Substitutions in a nanobody against a Coriobacteriales HPr domain-containing protein

Target, an HPr domain-containing protein from Coriobacteriales (possibly one domain of it): MVELTHTIKDTLGFHARSVMLVSNECARWKSDMVVAHGSREASADDPIALMGLEAHKGDTISVKISGPDEQDAADFVAHLLRRL

Starting nanobody (VHH): EVQLVESGGGVVQPGGSLRLSCAASGFPLGGYRMYWYRQAAGIERELIASINKLGGTSYVDSVKGRFTISRDNSENTMYLQMNSLRAEDTGLYYCARAFRGVVVVDGPRGFGVGYWGQGTLVTVSS

Here is the predicted structure of the unmutated complex.
């Protein structure tokens, strides 16, 4: 399992366009991905749930990644997160 | 309501085969990441196989080449074909479905798991 953390810098926060990008790209990996904000969790391939995490600029999210391609998936997700 | 019902467990000799089934109701099985877990006595549940929404599969090393996860979306059923069974494969086998929506985590659960079946017992003994 790989865990990433990221503090959101985008002024719009975790908004519809960014959650759709993340969910579409994350669905391609064999690894399972769960995004958390506090005690709220959502599967990364569920864009409506990702918006429901209510993560805004300045909030810290975590992404837990587990599976056979977890390191490659984590490298990819880390790159995606830099745009938020 | 979401239900997962496992079947196909039983007693089998080492080197034998079994096919487990997981009949799903209340949701379209092909729309979710699905899992097989197993639990030997005195040990935590172990993830052994998964299948994602696109049909991509993954296995832990201890079952690679011996076990095959598959699903039939028209029957809303997932399968685990288990070949070359060993004594260490003995345990209670669970199917599981990924959670969907926002979940508030206030207790232990399997990573990414939203729902569990009741389990089917597999015993590998000579």
């Amino acid at each position: 399992m790989v865990e990433l953390t990221h503090t959101i810098k985008d002024t719009l926060g975790f908004h519809a366009r960014s959650v759709m990008l993340v969910s579409n790209e994350c669905a391609r990996w064999k690894s399972d991905m769960v995004v958390a904000h506090g005690s709220r969790e959502a599967s990364a391939d569920d864009p409506i749930a990702l918006m429901g995490l209510e993560a805004h600029k300045g909030d810290t999210i975590s992404v837990k990644i587990s599976g056979p391609d977890e390191q490659d998936a984590a490298d990819f997700v880390a790159h995606l997160l830099r745009r938020l | 309501e979401v239900q997962l019902v496992e079947s196909g467990g039983g007693v089998v000799q080492p080197g034998g085969s079994l096919r487990l089934s997981c009949a799903a109701s209340g949701f379209p099985l092909g729309g979710y990441r699905m899992y097989w877990y197993r639990q030997a006595a005195g040990i935590e549940r172990e993830l052994i196989a998964s299948i994602n929404k696109l049909g991509g599969t993954s296995y832990v090393d201890s079952v690679k080449g011996r076990f095959t996860i598959s699903r039939d979306n028209s029957e809303n059923t997932m399968y685990l074909q288990m070949n070359s069974l060993r004594a260490e494969d003995t345990g209670l086998y669970y199917c599981a479905r990924a959670f969907r929506g926002v979940v508030v985590v206030d207790g232990p659960r399997g990573f990414g798991v939203g729902y569990w079946g009741q389990g089917t017992l597999v015993t590998v003994s000579s």

The site spanned target strands and adjoining loops and helices. From the binder's CDR1, Arg33 and Tyr35 engaged target Asp32, while CDR2 reached target Trp29, Asp45 and Pro68. In CDR3, binder Val103 and Val105 made backbone hydrogen bonds with target Glu41 and Ser39, and binder Phe99 and Phe111 both lay against target Val34.

All structures and binding effects described here were predicted by computation, not measured. Residues are numbered sequentially along each chain, without an antibody scheme. Every substitution was in the binder, and each mutant was built on and compared with the baseline, the best design up to that point.

Mutant 1. Ser58 to Phe changed a CDR2 residue that rested against target Pro68. Computed binding went down, and Ser58 was kept. The mutant could not be placed reliably on the target, so any reason was tentative, but the ring may have been too large for the space beside the proline.

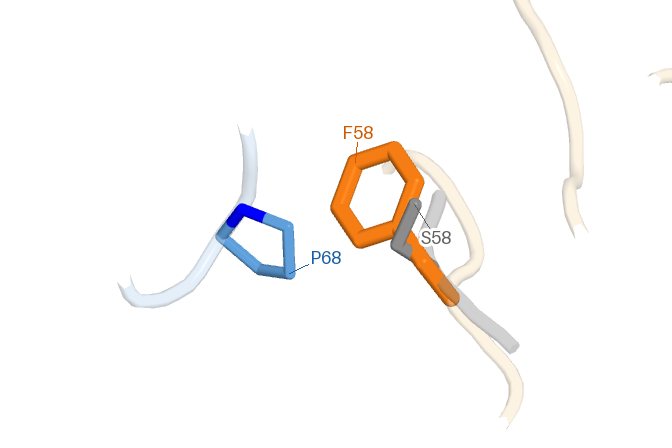
Ser58 to Phe beside target Pro68, with the old side chain in gray, the new one in orange and the target in blue. Each close-up shows one of several predicted models, with close polar atoms joined by dashes; the description keeps to bonds found in a majority of the models.

Mutant 2. Arg100 to Ser and Val105 to Lys were made together in CDR3. The arginine had formed a salt bridge with target Asp46, and the valine had touched target Glu41 while pairing with the backbone of target Ser39. The result was a predicted gain, and this became the baseline. Ser100 only grazed Asp46. Lys105 kept the valine's contacts and added a salt bridge to Glu41, despite lying near the like charge of target Lys64, and binder Val103 now also leaned on Glu41. The closer engagement of Glu41 may have outweighed the lost bridge, though this pair did not separate the two effects.

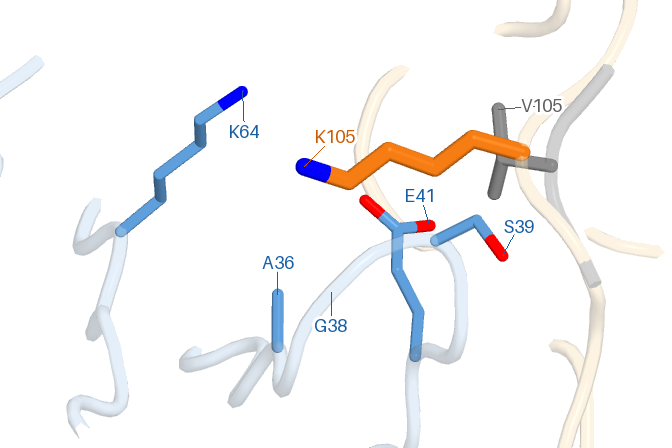
Val105 to Lys, with target Ser39, Glu41 and Lys64.

Mutant 3. Val102 to Leu lengthened a CDR3 side chain seated among target Arg40, Ala49 and Gly52. It brought a large predicted loss and was dropped. No dependable model of the complex emerged. The niche probably fitted valine closely enough that one more carbon and different branching were hard to accommodate.

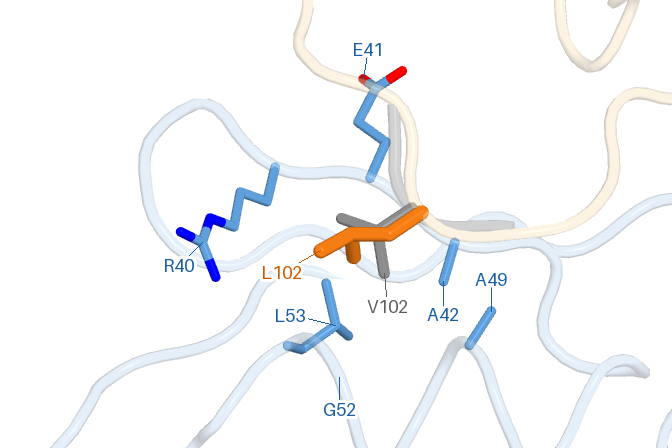
Val102 to Leu among target Arg40, Ala49 and Gly52.

Mutant 4. Ser50 to Tyr in CDR2 was paired with Gly112 to Thr in CDR3. The serine had no consistent target contact, and the glycine only brushed target Val34. Computed binding fell sharply, and neither was retained. The binding geometry was uncertain. Added bulk at either position could have crowded the interface or reshaped a loop.

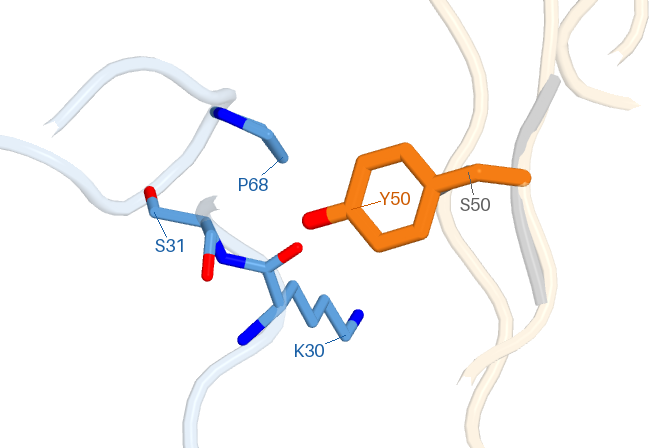
Ser50 to Tyr, overlaid on the baseline's pose, near target Lys30, Ser31 and Pro68.

Mutant 5. Lys105 to Ile replaced the CDR3 residue that formed a salt bridge with target Glu41 and a backbone hydrogen bond with target Ser39. This was predicted to be strongly deleterious, so lysine stayed. The new contacts could not be assigned with confidence. Isoleucine, branched near the backbone and uncharged, presumably could not stand in for lysine's long, polar-tipped side chain.

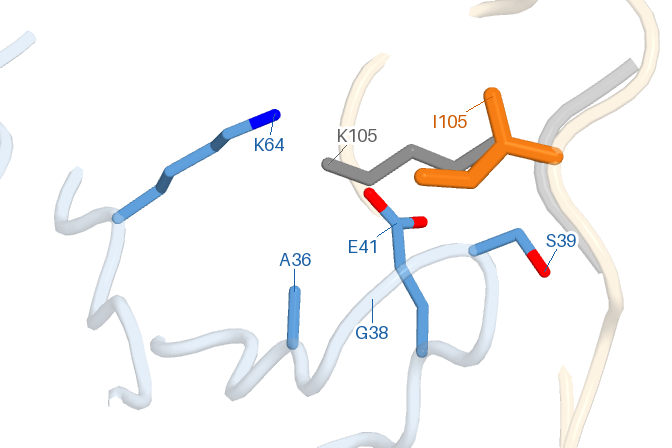
Lys105 to Ile, with target Ala36, Ser39, Glu41 and Lys64.

Mutant 6. Phe99 to Leu altered a CDR3 residue lying across target Val34, Glu41, Ala42 and Ser43. A predicted loss followed, leaving the baseline unchanged. Leucine reached only Ala42 and Ser43. Elsewhere, binder Phe111 picked up target Ile65, and binder Ser58 parted from target Pro68. The broad aromatic ring seemed better able to cover both target strands.

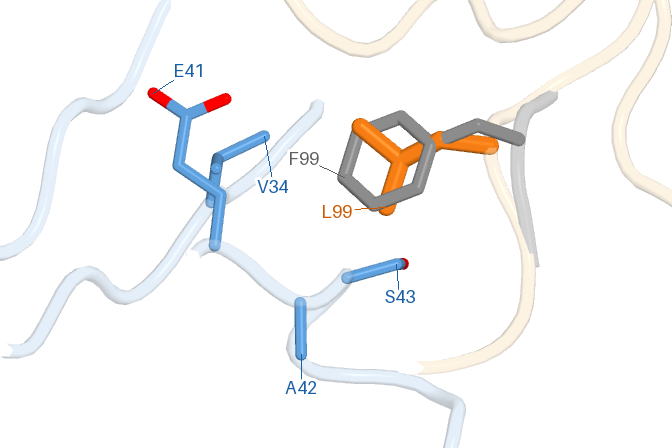
Phe99 to Leu against target Val34, Glu41, Ala42 and Ser43.

Mutant 7. Ser58 to Met returned to the CDR2 position next to target Pro68. The substitution was predicted to be deleterious and was set aside. Methionine still touched Pro68, so the contacts did not explain the loss. Taken with mutant 1, it suggested a preference for a small or polar residue here.

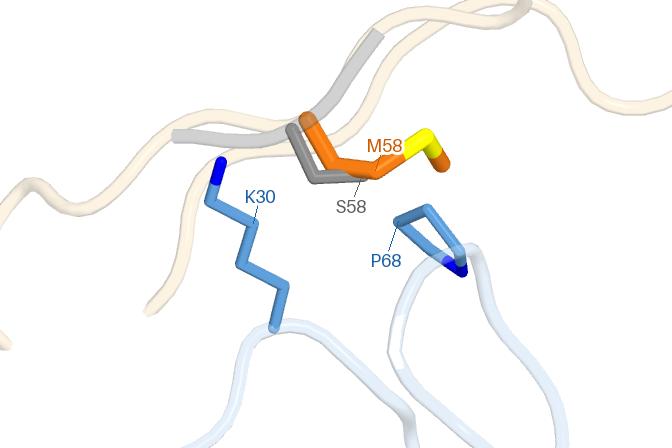
Ser58 to Met near target Lys30 and Pro68.

Mutant 8. Arg33 to Thr changed the CDR1 residue that formed a salt bridge with target Asp32 and hydrogen bonds to the backbone of target Lys30 and Ser31. Computed binding went down steeply, and Arg33 remained. The complex was not modelled convincingly. Arginine can donate several hydrogen bonds while balancing a carboxylate, and a short, neutral threonine probably could not replace that network.

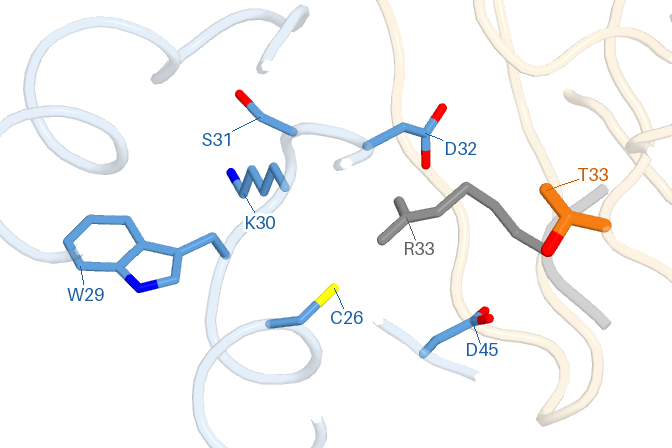
Arg33 to Thr, with target Lys30, Ser31, Asp32 and Asp45.

Mutant 9. Asn52 to Glu affected a CDR2 residue that, in this baseline, made only glancing contact with target Ala27 and Trp29. The predicted loss was large, and the mutant was discarded. No trustworthy placement was obtained. Asn52 had hydrogen-bonded to the Trp29 backbone in the starting design, so a longer, negative side chain unable to donate such a bond may have been mismatched with nearby carbonyls.

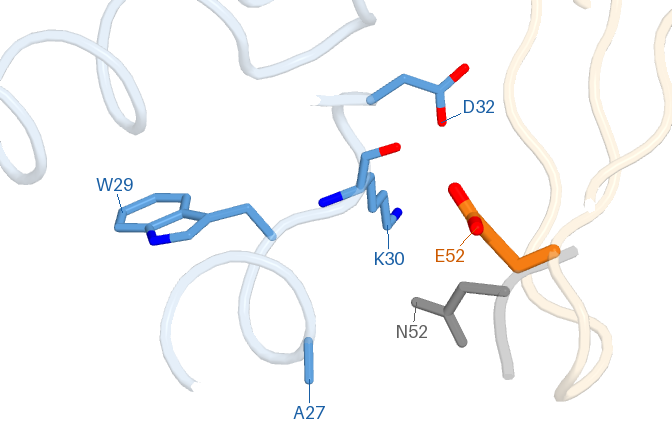
Asn52 to Glu near target Ala27, Trp29, Lys30 and Asp32.

Mutant 10. Val104 to Glu put a charge at a CDR3 position that just skimmed target Ser39. Computed binding went up, and the mutant became the baseline. Glu104 itself touched target Ser39 and Glu41 only lightly. However, binder Lys105 settled against target Ala36 and Ser39 and was no longer close to target Lys64, while binder Arg33 took over the salt bridge to target Asp45 from binder Lys53. The benefit was therefore probably indirect, perhaps including relief of repulsion between the two lysines at binder 105 and target 64.

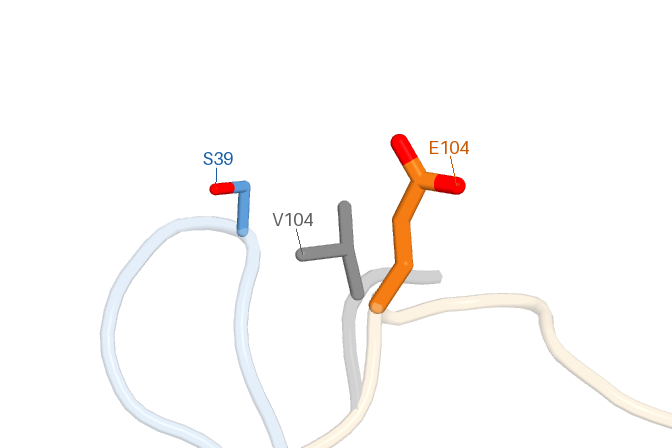
Val104 to Glu beside target Ser39.

Mutant 11. Ser58 to Met was combined with Phe111 to His. The serine had contacted target Pro68, and the CDR3 phenylalanine had covered target Met1, Asp32, Val34, Lys64 and Ser66. The pair gave a large predicted loss and was not kept. Met58 touched target Lys30 and Pro68, His111 retained only Ser66, and binder Asn52 lost the hydrogen bond to the target Trp29 backbone that it made in this baseline. The smaller, more polar ring likely filled its patch poorly, although Met58 had also been unfavorable alone.

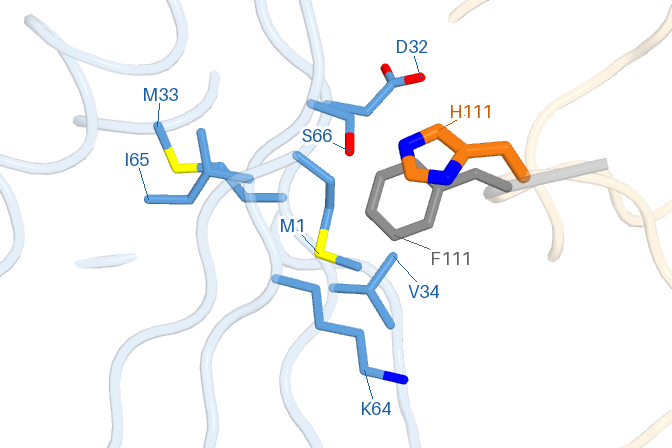
Phe111 to His, with target Met1, Asp32, Val34, Lys64 and Ser66.

Mutant 12. Lys105 to Val restored the starting residue where lysine now lay against target Ala36 and Ser39 and paired with the Ser39 backbone. Computed binding dropped markedly, and the baseline stood. Valine kept the backbone bond and touched target Glu41, and binder Glu104 gained a hydrogen bond to Ser39. Farther away, binder Arg33 lost its bridge to target Asp45, binder Lys53 its packing there, and binder Asn52 its bond to target Trp29. Lysine's reach may thus have helped seat the whole binder, even without its earlier salt bridge.

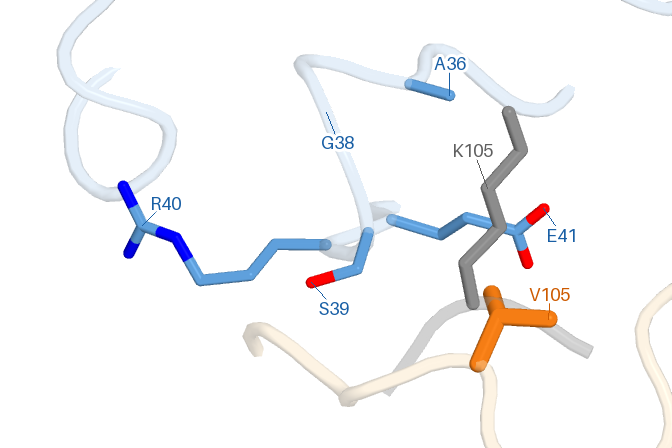
Lys105 to Val, with target Ala36, Ser39 and Glu41.

Mutant 13. Gly101 to Glu added a side chain where the CDR3 backbone hydrogen-bonded to target Asp46. It was predicted to be highly deleterious, and glycine was retained. The mutant's position on the target was unresolved. Repulsion from Asp46, crowding, or the loss of a backbone shape open to glycine were all plausible causes.

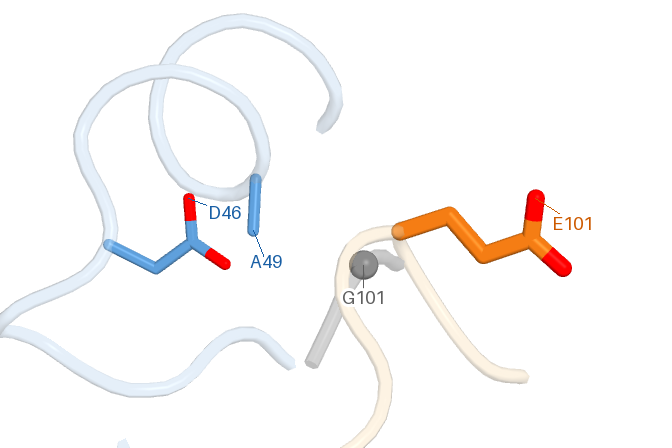
Gly101 to Glu near target Asp46 and Ala49.

Mutant 14. Leu54 to Glu changed a CDR2 residue resting on target Arg28. The outcome was a predicted loss, so leucine stayed. Despite the opposite charges, glutamate made no lasting contact with Arg28 or any other target residue. Binder Asp106 gained a salt bridge to target Lys64, but the links from binder Arg33 to target Asp45 and from binder Asn52 to target Trp29 disappeared. Nonpolar packing apparently served this spot better than a potential charge pair.

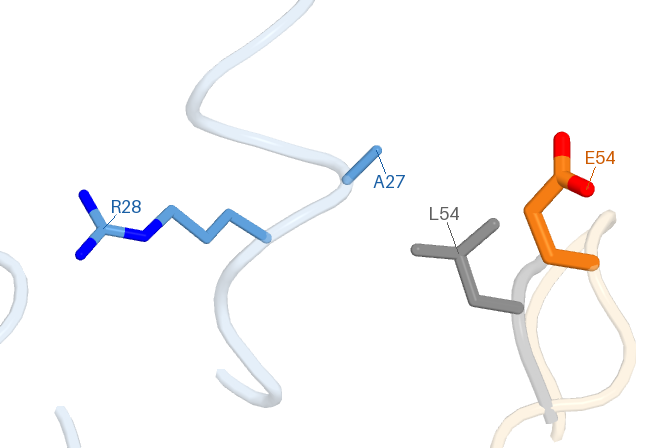
Leu54 to Glu beside target Ala27 and Arg28.

Mutant 15. Gly56 to Ile placed a branched side chain at a CDR2 position with no stable target contact. It produced a large predicted gain and was carried forward as the baseline. Ile56 lay against target Arg28 and Lys30, and binder Asn52 moved its hydrogen bond from the backbone of target Trp29 to that of Ala27. Arginine and lysine have long hydrocarbon stems, which probably gave isoleucine a packing surface that glycine had left unused.

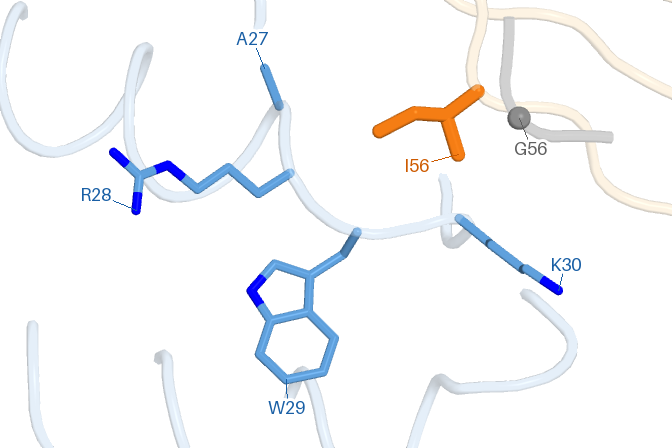
Gly56 to Ile, with target Ala27, Arg28, Trp29 and Lys30.

Mutant 16. Phe99 to Tyr and Phe111 to Ser changed both CDR3 phenylalanines. The first had covered target Val34 and Glu41 through Ser43, and the second target Met1, Asp32, Val34, Lys64 and Ser66. Computed binding went far down, and both were rejected. No reliable complex was available to inspect. Serine probably left a gap, and tyrosine's hydroxyl may have been hard to bury, but their shares could not be separated.

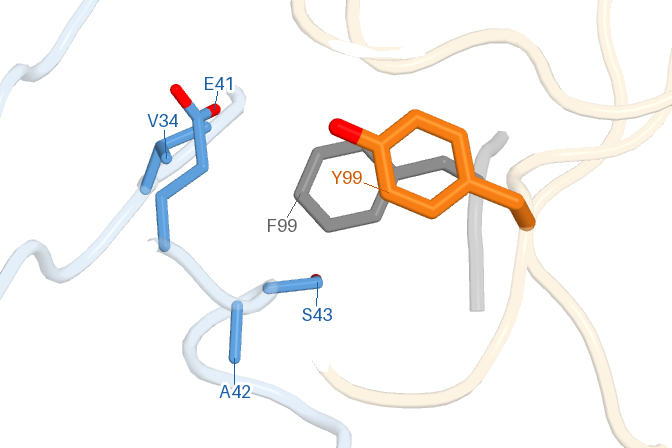
Phe99 to Tyr against target Val34, Glu41, Ala42 and Ser43.

Mutant 17. Val103 to Leu accompanied Phe111 to Tyr in CDR3. The valine had paired backbone to backbone with target Glu41, and the phenylalanine had occupied its patch around target Val34. Together they were predicted to be severely deleterious, and the baseline was kept. The bound arrangement was again uncertain. Leucine may have supported the strand-like pairing less well, or the added hydroxyl may have lacked room; neither was tested alone.

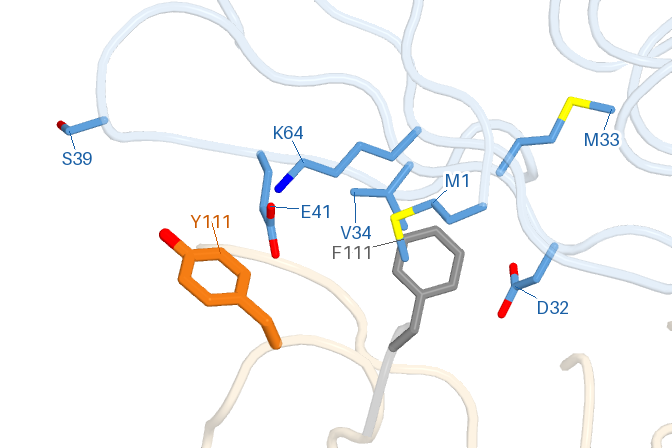
Phe111 to Tyr, overlaid on the baseline's pose, with target Met1, Asp32, Val34 and Lys64.

Mutant 18. Lys105 to Val was repeated with Ile56 present. Here the lysine lay along target Ala36, Ser39, Arg40 and Glu41 and bonded to the Ser39 backbone. There was a predicted loss, milder than in mutant 12, and Lys105 was retained. Valine preserved the backbone bond and touched Ser39 and Glu41 but missed Ala36 and Arg40, which again suggested that side-chain length mattered.

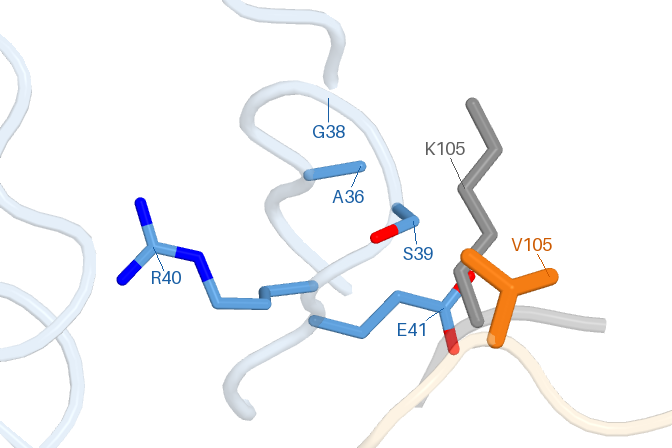
Lys105 to Val, with target Ala36, Ser39, Arg40 and Glu41.

The best design overall was mutant 15: EVQLVESGGGVVQPGGSLRLSCAASGFPLGGYRMYWYRQAAGIERELIASINKLGITSYVDSVKGRFTISRDNSENTMYLQMNSLRAEDTGLYYCARAFSGVVEKDGPRGFGVGYWGQGTLVTVSS

It differed from the start by Gly56 to Ile, Arg100 to Ser, Val104 to Glu and Val105 to Lys. Together these gave a large predicted gain, and the interface was modelled with confidence.

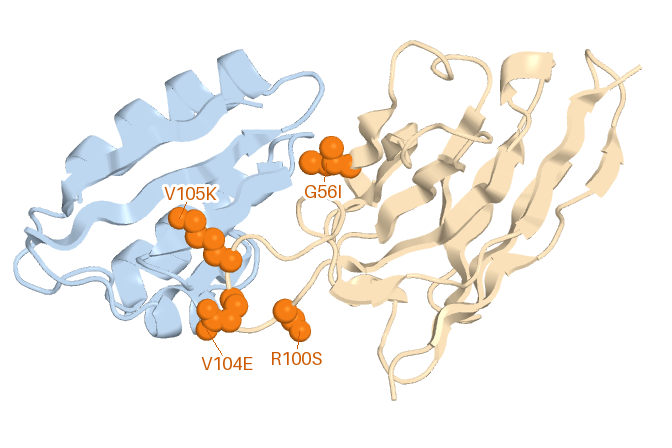
The final complex, with the target in pale blue, the binder in pale orange and the side chains that differ from the start as orange spheres.

For this target, the predictions favored a CDR3 that paired its backbone with target Ser39 and Glu41 and covered the surface around target Val34 with phenylalanines at binder positions 99 and 111. In the same binder loop they favored glycine at 101 by target Asp46, a compact valine at 102, glutamate over valine at 104, and a long lysine at 105. An arginine at binder 100 appeared dispensable when Lys105 came with its removal. In CDR1 they favored Arg33, which reached target Asp32, Asp45 and nearby backbone. In CDR2 they favored a hydrogen-bonding asparagine at 52, a small serine at 58, and nonpolar side chains at 54 and 56 against target Ala27, Arg28 and Lys30.

The predictions disfavored glutamate at binder positions 52, 54 and 101, larger residues at 58 and 102, and shorter branched ones at 33, 99 and 105. Every replacement of binder Phe111, and added bulk at 50, 103 or 112, also came with a predicted loss, although these were tested only in pairs.